Engineer: What is the target?

Analyst: It is the sulfur carrier subunit of molybdopterin synthase from a Thermoprotei archaeon, possibly just one domain of it.

Engineer: The target sequence is MILKLVFVGGLRRVFGGGIEIKLGKKMKLRDLIEVLVKKNHRLAEVLDTNGPKPGYLLFINDVDYQVLSGMDTEIDDDDVLTLVPVNHGG

The starting antibody Fv is VH: EVKLEESGGGLVQPGGSMKLSCVASGFTHPPLSSNWVRQSPEKGLEWVAEIFTNPFEQGTHYAESVKGRFTISRDDSKSSVYLQMNNLRPEDTGIYYCTRIDDSNEDYWGQGTLVTVSA VL: DIVLTQSPASLAVSLGQRATISCRASESLNDDGLTYLNWFQQKPGQPPKLLIYSASKLDSGVPARFSGSGSGTDFSLNIHPMEEDDIAMYFCQQFVKYPVTFGGGTKLEIK

Modelled complex:
């Protein structure tokens, strides 16, 4: 039971397609982003505590996080987050 | 404390074969990818091969100059990456570095092992 | 293949002055909001060491006298003030496309 953060397009060359993290507890998306950036400093280039930076979309289990509870969306192990560049072709 | 150690270099005749090893020690983060990069006076730094090593990305990539002759591989139980080099040519001469990018995106290089291909 | 052209090939700088090294790419190194340009330092007898990633971000433990700038195809590495410890070869590298390629290097010396 592991949280997955999946990358699309050119982001795969930087982050190797994805990151796995064992959370051990539910946490809000805003708190998860702090955990992720501490684990991998380069994630600060695409994420911050206000969400994905301009130019990226963030999906949680294939649903845009803003349709859920935004930055207050609860994340748990087994969730799949996907980060997608807005200008990504295909 | 963390390090990559290459071994297996030496003198070999053209057309010969050689296998390089790279042993990782002291790492607490799993790798995302490992690479071989070589350096010579004539060509400078030249990327040779990459192997992805994480659950999201699998596969290998090679420089055109070595495709079909070189094979990158890994053995996770030995924390090792290998480069099998066949049909060696004088232009393959150089210092071969093992490199790693781990899952925190930290970049590491070994000290290198010299490969000399000469009659 | 993306060709990286470094200039100058050799540079001598007085202690305390500014060293500037250029890297020009044959194609844009930007993709999906990121810049795929690294700078490496190689001191005599040592392997290359990462200094700068994403064109301008300092790697952990790199002194603030190093800085990088540029985007697209034109990039610079600056060292100010120049110190004796900075005598080295400097290489740019791109990994936006395979094959990964390096610049030809710049030898930095004390004048």
């Amino acid at each position: 039971m592991i949280l997955k953060l999946v990358f699309v397009g050119g982001l795969r060359r930087v982050f190797g397609g994805g990151i796995e993290i064992k959370l051990g507890k539910k946490m809000k998306l805003r708190d998860l982003i702090e955990v992720l950036v501490k684990k991998n400093h380069r994630l600060a280039e695409v994420l911050d505590t206000n969400g994905p930076k301009p130019g990226y979309l963030l999906f949680i289990n294939d649903v845009d996080y803003q349709v859920l509870s935004g930055m207050d969306t609860e994340i748990d192990d087994d969730d799949v987050l996907t980060l997608v560049p807005v200008n990504h072709g295909g | 404390e963390v390090k990559l150690e290459e071994s297996g270099g030496g003198l070999v005749q053209p057309g010969g074969s050689m296998k390089l090893s790279c042993v990782a020690s002291g790492f607490t983060h799993p790798p995302l990818s490992s690479n071989w990069v070589r350096q010579s006076p004539e060509k400078g730094l030249e990327w040779v091969a990459e192997i992805f090593t994480n659950p999201f990305e699998q596969g290998t990539h090679y420089a055109e100059s070595v495709k079909g002759r070189f094979t990158i591989s890994r053995d996770d139980s030995k924390s090792s990456v290998y480069l099998q080099m066949n049909n060696l040519r004088p232009e393959d001469t150089g210092i071969y570095y093992c490199t790693r990018i781990d899952d925190s995106n930290e970049d590491y290089w070994g000290q290198g092992t010299l490969v000399t291909v000469s009659a | 293949d993306i060709v990286l052209t470094q200039s100058p090939a050799s540079l001598a700088v007085s202690l305390g002055q500014r060293a500037t090294i250029s890297c020009r790419a044959s194609e844009s190194l930007n993709d999906d909001g990121l810049t795929y340009l690294n700078w490496f330092q190689q001191k005599p007898g040592q392997p290359p060491k990462l200094l700068i990633y994403s064109a301008s971000k300092l790697d952990s433990g790199v002194p603030a006298r190093f800085s990088g700038s540029g985007s697209g195809t034109d990039f610079s590495l600056n060292i100010h003030p120049m110190e004796e410890d900075d005598i080295a070869m400097y290489f740019c590298q791109q990994f936006v496309k395979y094959p990964v390629t390096f610049g030809g290097g710049t030898k930095l010396e004390i004048k």

Where is the site?

Analyst: Numbering sequentially along each chain, it covers the target's helical G10 to F15, the following loop and strand through E20, a second stretch from K39 to V46, and nearby residues including Y56, P85 and H88. All structures and binding changes here are computational predictions, not observations.

Engineer: Is heavy S104D + light D32H + light Y36D + light F95E expected to keep, gain or lose binding?

Analyst: It is likely to lose a great deal. Light Y36 and F95 originally lie against target R13 and V14, and light D32 hydrogen-bonds to target G10. The variant has no reliable pose, and no single replacement can be blamed.

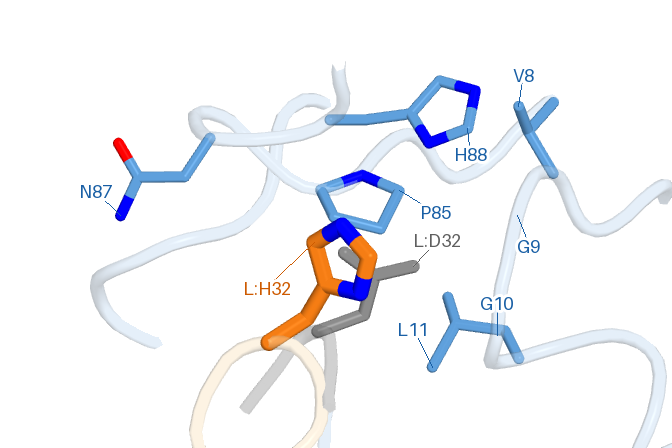
Light D32H overlaid on the earlier pose near target G10 and P85, with the old side chain gray, the new orange and target residues blue. These views use one predicted model apiece and draw its polar contacts as dashes; the text follows the consensus of the predictions, so the two can differ.

Engineer: Does heavy N54I + heavy F56G + heavy D103Y + light D32E make the binder stickier?

Analyst: No, it is predicted to be far less sticky. It removes the heavy F56 ring from the target's strands and the heavy D103 charge from target K39, among other changes. Its placement is too uncertain to describe new contacts.

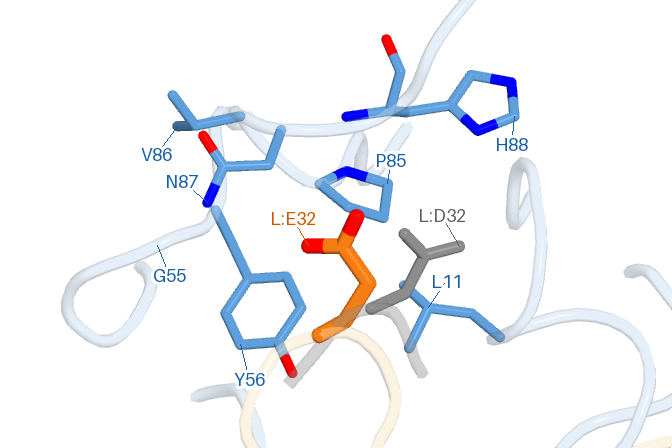
Light D32E overlaid on the earlier pose near target Y56, P85 and H88.

Engineer: Is binding impaired by light D32Q alone?

Analyst: Yes, severely, in the prediction. This CDR-L1 aspartate hydrogen-bonds to the target G10 backbone and nestles against G10 and P85. Glutamine yields no dependable pose, suggesting that length, charge or both matter.

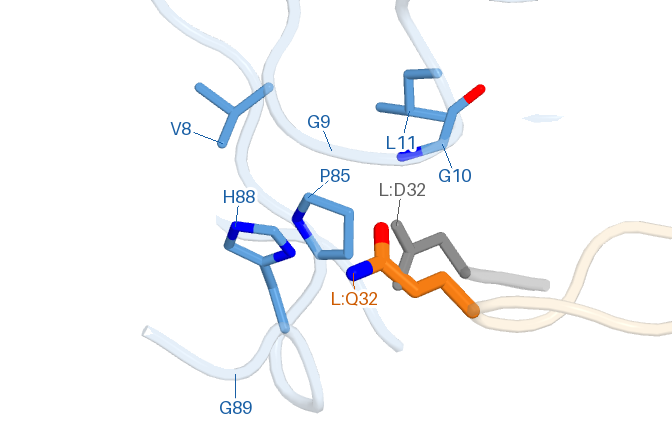
Light D32Q overlaid on the earlier pose near target G10, P85 and H88.

Engineer: What is the expected affinity change for light D32E?

Analyst: A predicted decrease. Glutamate keeps the hydrogen bonds to target G10 and Y56 and adds a backbone bond with G90, but no longer fits snugly against G10. It fares better than glutamine, so I infer that the charge helps and the extra length hurts.

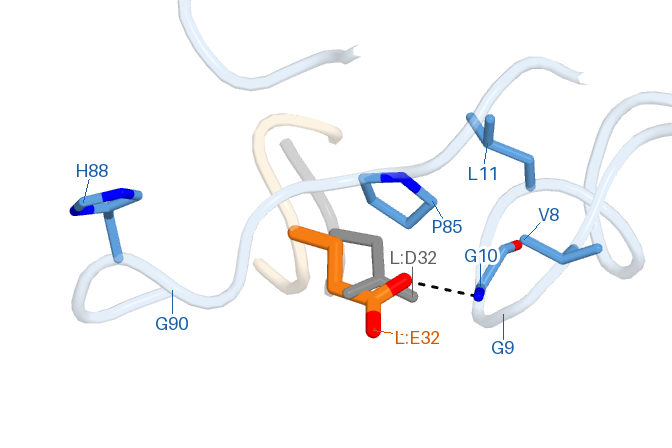
Light D32E beside target G10, P85 and G90.

Engineer: Should light Y36F keep, gain or lose binding?

Analyst: It is likely to gain, and becomes the best design so far. This CDR-L1 ring gives up its hydrogen bond to the target G10 backbone and rests against G10 instead, still touching R13 and V14. Close nonpolar contact apparently serves better than the hydroxyl.

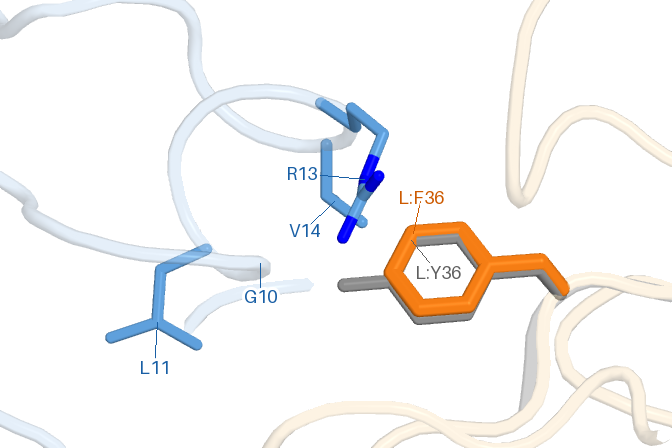
Light Y36F beside target G10, R13 and V14.

Engineer: Does adding light D31E make it stickier?

Analyst: No, it is predicted to be about equally sticky, and is not kept. Either acid only grazes target G10, so there is probably little to gain or lose.

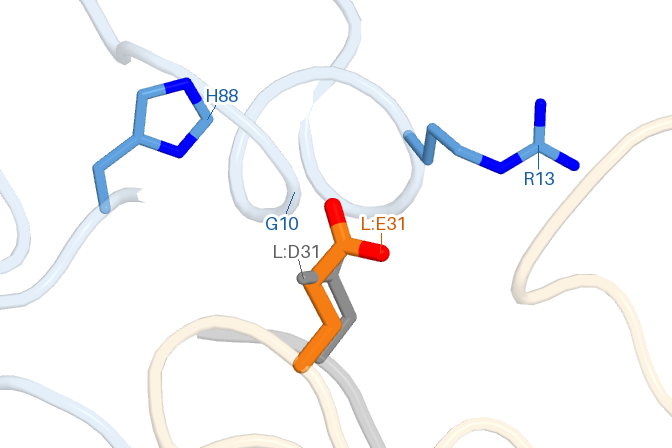
Light D31E near target G10, R13 and H88.

Engineer: Is binding impaired by light D31Y?

Analyst: No, predicted binding is preserved, and the best design so far stays. Tyrosine leans on target G10 and hydrogen-bonds to H88, but these new contacts bring no clear benefit. The position seems tolerant.

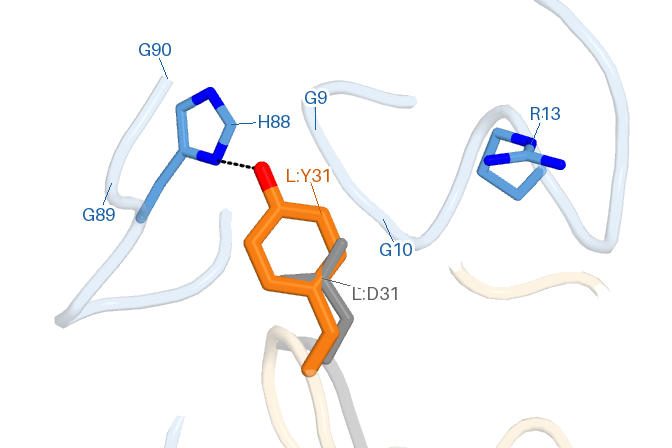
Light D31Y beside target G10 and H88.

Engineer: What affinity change is expected for heavy N105F?

Analyst: A large predicted decrease. This CDR-H3 asparagine hydrogen-bonds to the target V14 backbone and sits against N40 and R42. Phenylalanine loses that bond and reaches target F15, while heavy L32 loses its own contact with F15. The ring may crowd a spot suited to something small and polar.

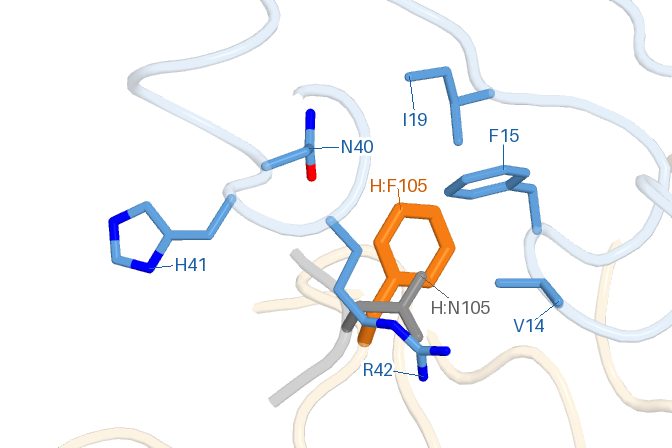
Heavy N105F among target V14, F15, N40 and R42.

Engineer: Is heavy L32I likely to keep, gain or lose binding?

Analyst: Likely to gain, so it joins light Y36F in the best design so far. Both side chains touch target F15 from CDR-H1. Isoleucine's branching may fit better, but the contacts don't explain the gain.

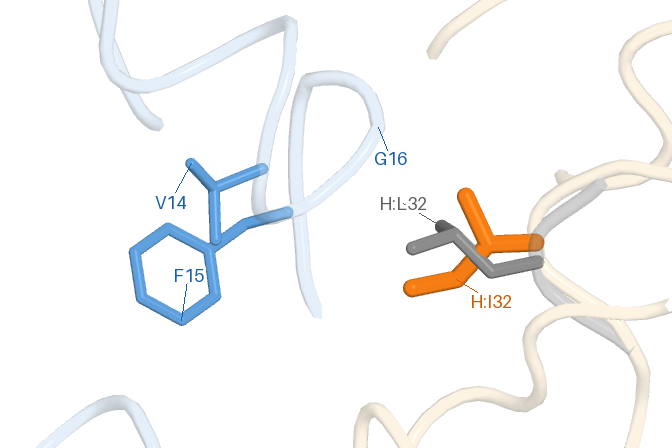
Heavy L32I beside target F15.

Engineer: Does heavy N54D make it stickier?

Analyst: No, less sticky, by prediction. This CDR-H2 residue's hydrogen bond moves from the target G16 backbone to G17, and heavy S104 loses its backbone bond to target H41. Aspartate normally only accepts hydrogen bonds, so a neutral amide that also donates may suit this loop better.

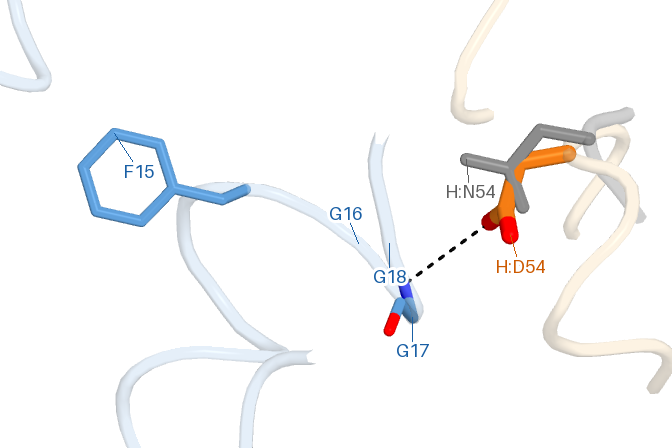
Heavy N54D beside target G16 and G17.

Engineer: Is binding impaired by heavy H29Y + light D31N + light F36D + light F95Y?

Analyst: Yes, it is predicted to be badly impaired, with no trustworthy pose. Heavy H29 and light D31 have only glancing contacts to lose. Putting a charge where light F36 covers target V14 is a plausible cause, though it isn't isolated.

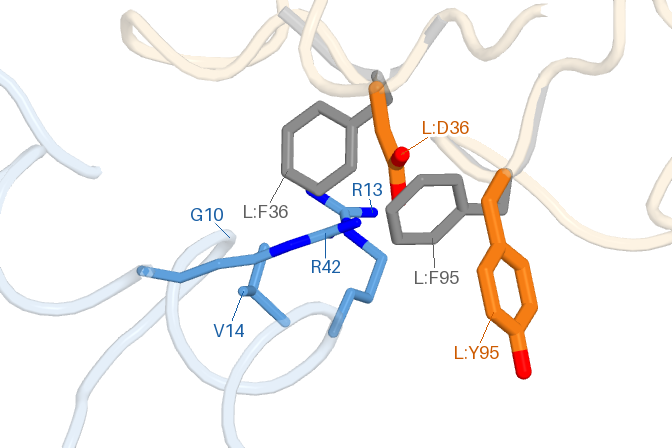
Light F95Y and light F36D overlaid on the earlier pose near target R13 and V14.

Engineer: What is the expected affinity change for heavy F56R + light D31E + light L34T + light Y53H?

Analyst: A steep predicted decrease, and the pose is unresolved. Heavy F56 spreads across target K4, V6 and G17 to E20, light L34 meets L11 and V14, and light Y53 meets H41 and R42. More polar side chains may weaken all these patches.

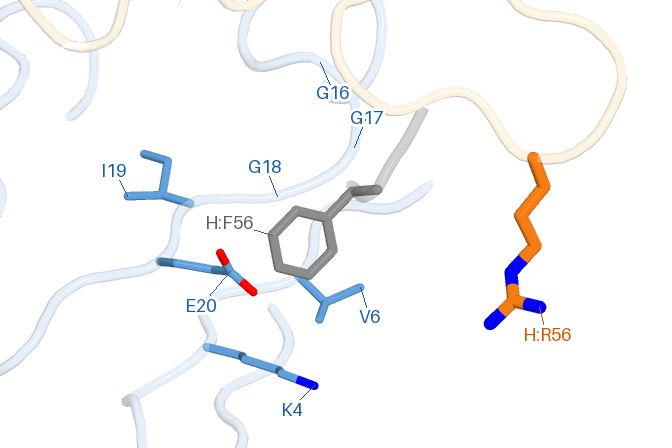
Heavy F56R overlaid on the earlier pose near target K4, V6 and G17 to E20.

Engineer: Should heavy F56K + light D31E + light D32Y + light F95W keep, gain or lose binding?

Analyst: It is likely to lose heavily, with no credible placement. Heavy F56 loses its ring, and bulk replaces light D32, which by now also hydrogen-bonds to target H88. Either could contribute, whereas light D31E alone is neutral.

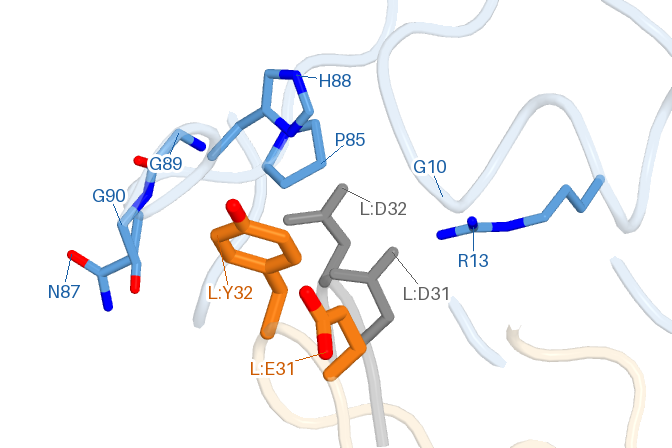
Light D32Y and light D31E overlaid on the earlier pose near target G10, P85 and H88.

Engineer: Does heavy P55Y + light L34W + light Y53R + light S54N make it stickier?

Analyst: No, it is modelled as much less sticky. Heavy Y55 gains contact with target K4 and E20, and light W34 with F15 and Y56. However, heavy I32 loses target F15, light N54 bonds to R42 instead of E45, and light R53 and K57 both sit near the positive R42. Crowding and repulsion may outweigh the additions.

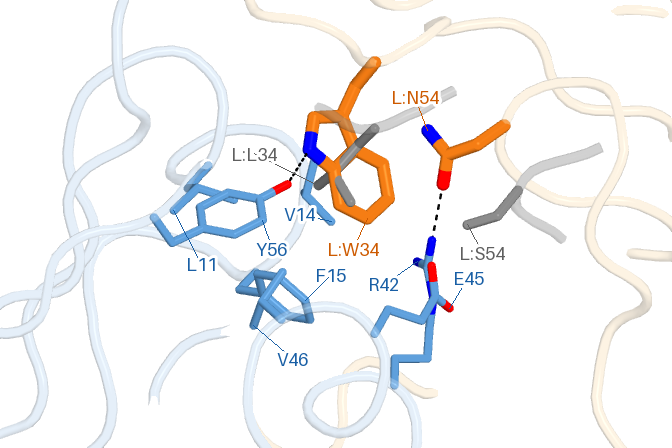
Light L34W and light S54N among target V14, F15, R42, E45 and Y56.

Engineer: Is binding impaired by heavy S104D + heavy N105F + light D32K + light S54N?

Analyst: Yes, greatly, according to the prediction, and no firm pose emerges. Heavy N105F is already unfavorable alone, and lysine reverses the charge that light D32 presents to target G10 and H88. Their shares can't be separated.

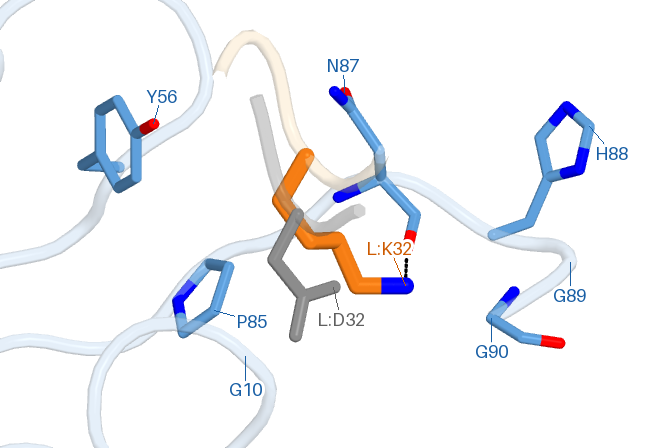
Light D32K overlaid on the earlier pose near target G10, P85 and H88.

Engineer: What affinity change is expected for heavy P31I + heavy S33F + heavy F52K + heavy N105S?

Analyst: A predicted increase, and all four are kept. Heavy F33 reaches target R13 and G16, where serine made no lasting contact. Heavy S105 drops the bond to target V14 but retains the one to N40. Heavy I31, like the proline, has no stable contact, and heavy K52 brings a potentially repulsive charge near target R13. Nearby, heavy E57 gains a bond to target G17, while heavy N54 loses its bond to G16. The credit belongs to the set.

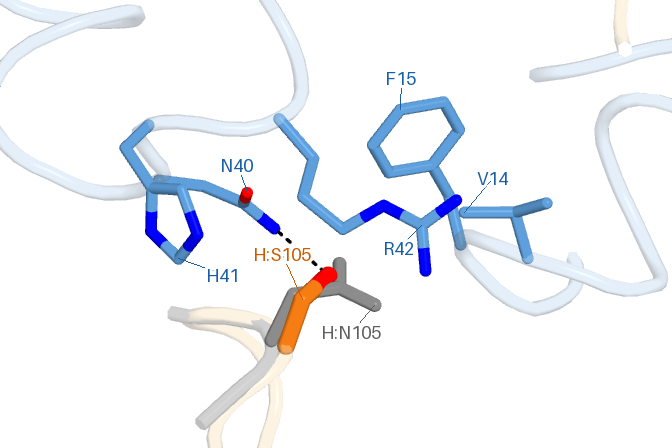
Heavy N105S beside target V14, N40 and R42.

Engineer: Which design is best overall?

Analyst: That last variant, combining light Y36F + heavy L32I + heavy P31I + heavy S33F + heavy F52K + heavy N105S. It is predicted to bind far better than the start, with a confidently modelled interface.

Its sequence is VH: EVKLEESGGGLVQPGGSMKLSCVASGFTHPIIFSNWVRQSPEKGLEWVAEIKTNPFEQGTHYAESVKGRFTISRDDSKSSVYLQMNNLRPEDTGIYYCTRIDDSSEDYWGQGTLVTVSA VL: DIVLTQSPASLAVSLGQRATISCRASESLNDDGLTFLNWFQQKPGQPPKLLIYSASKLDSGVPARFSGSGSGTDFSLNIHPMEEDDIAMYFCQQFVKYPVTFGGGTKLEIK

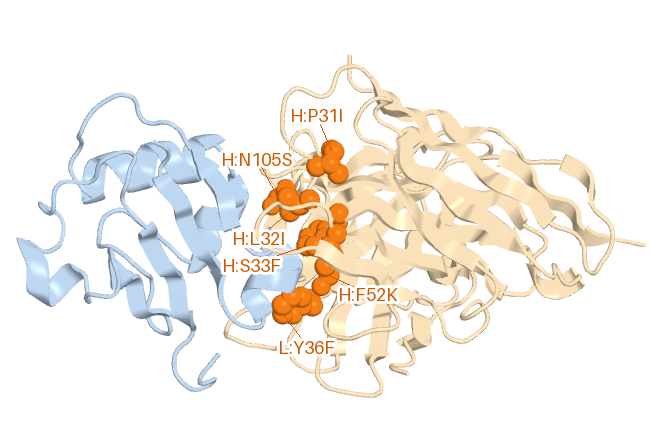
The final complex, with the target pale blue, the binder pale orange and side chains that differ from the start as orange spheres.

Engineer: What does this target want from a binder?

Analyst: The predictions favor a short acid at light 32 beside target G10, phenylalanine at light 36 over G10, R13 and V14, and isoleucine at heavy 32 against F15. They also favor a neutral amide at heavy 54 and a small polar residue at heavy 105.

The modelled interface further rests on rings at heavy 33, heavy 56 and light 95, leucine at light 34, and the acids heavy E57, E50 and D103 facing target R12, R13 and K39 respectively, though none is tested alone. Light 31 appears flexible in what it accepts. The predictions argue against lengthening light 32, an acid at heavy 54, a bulky ring at heavy 105 and, less certainly, charges in place of the interface rings.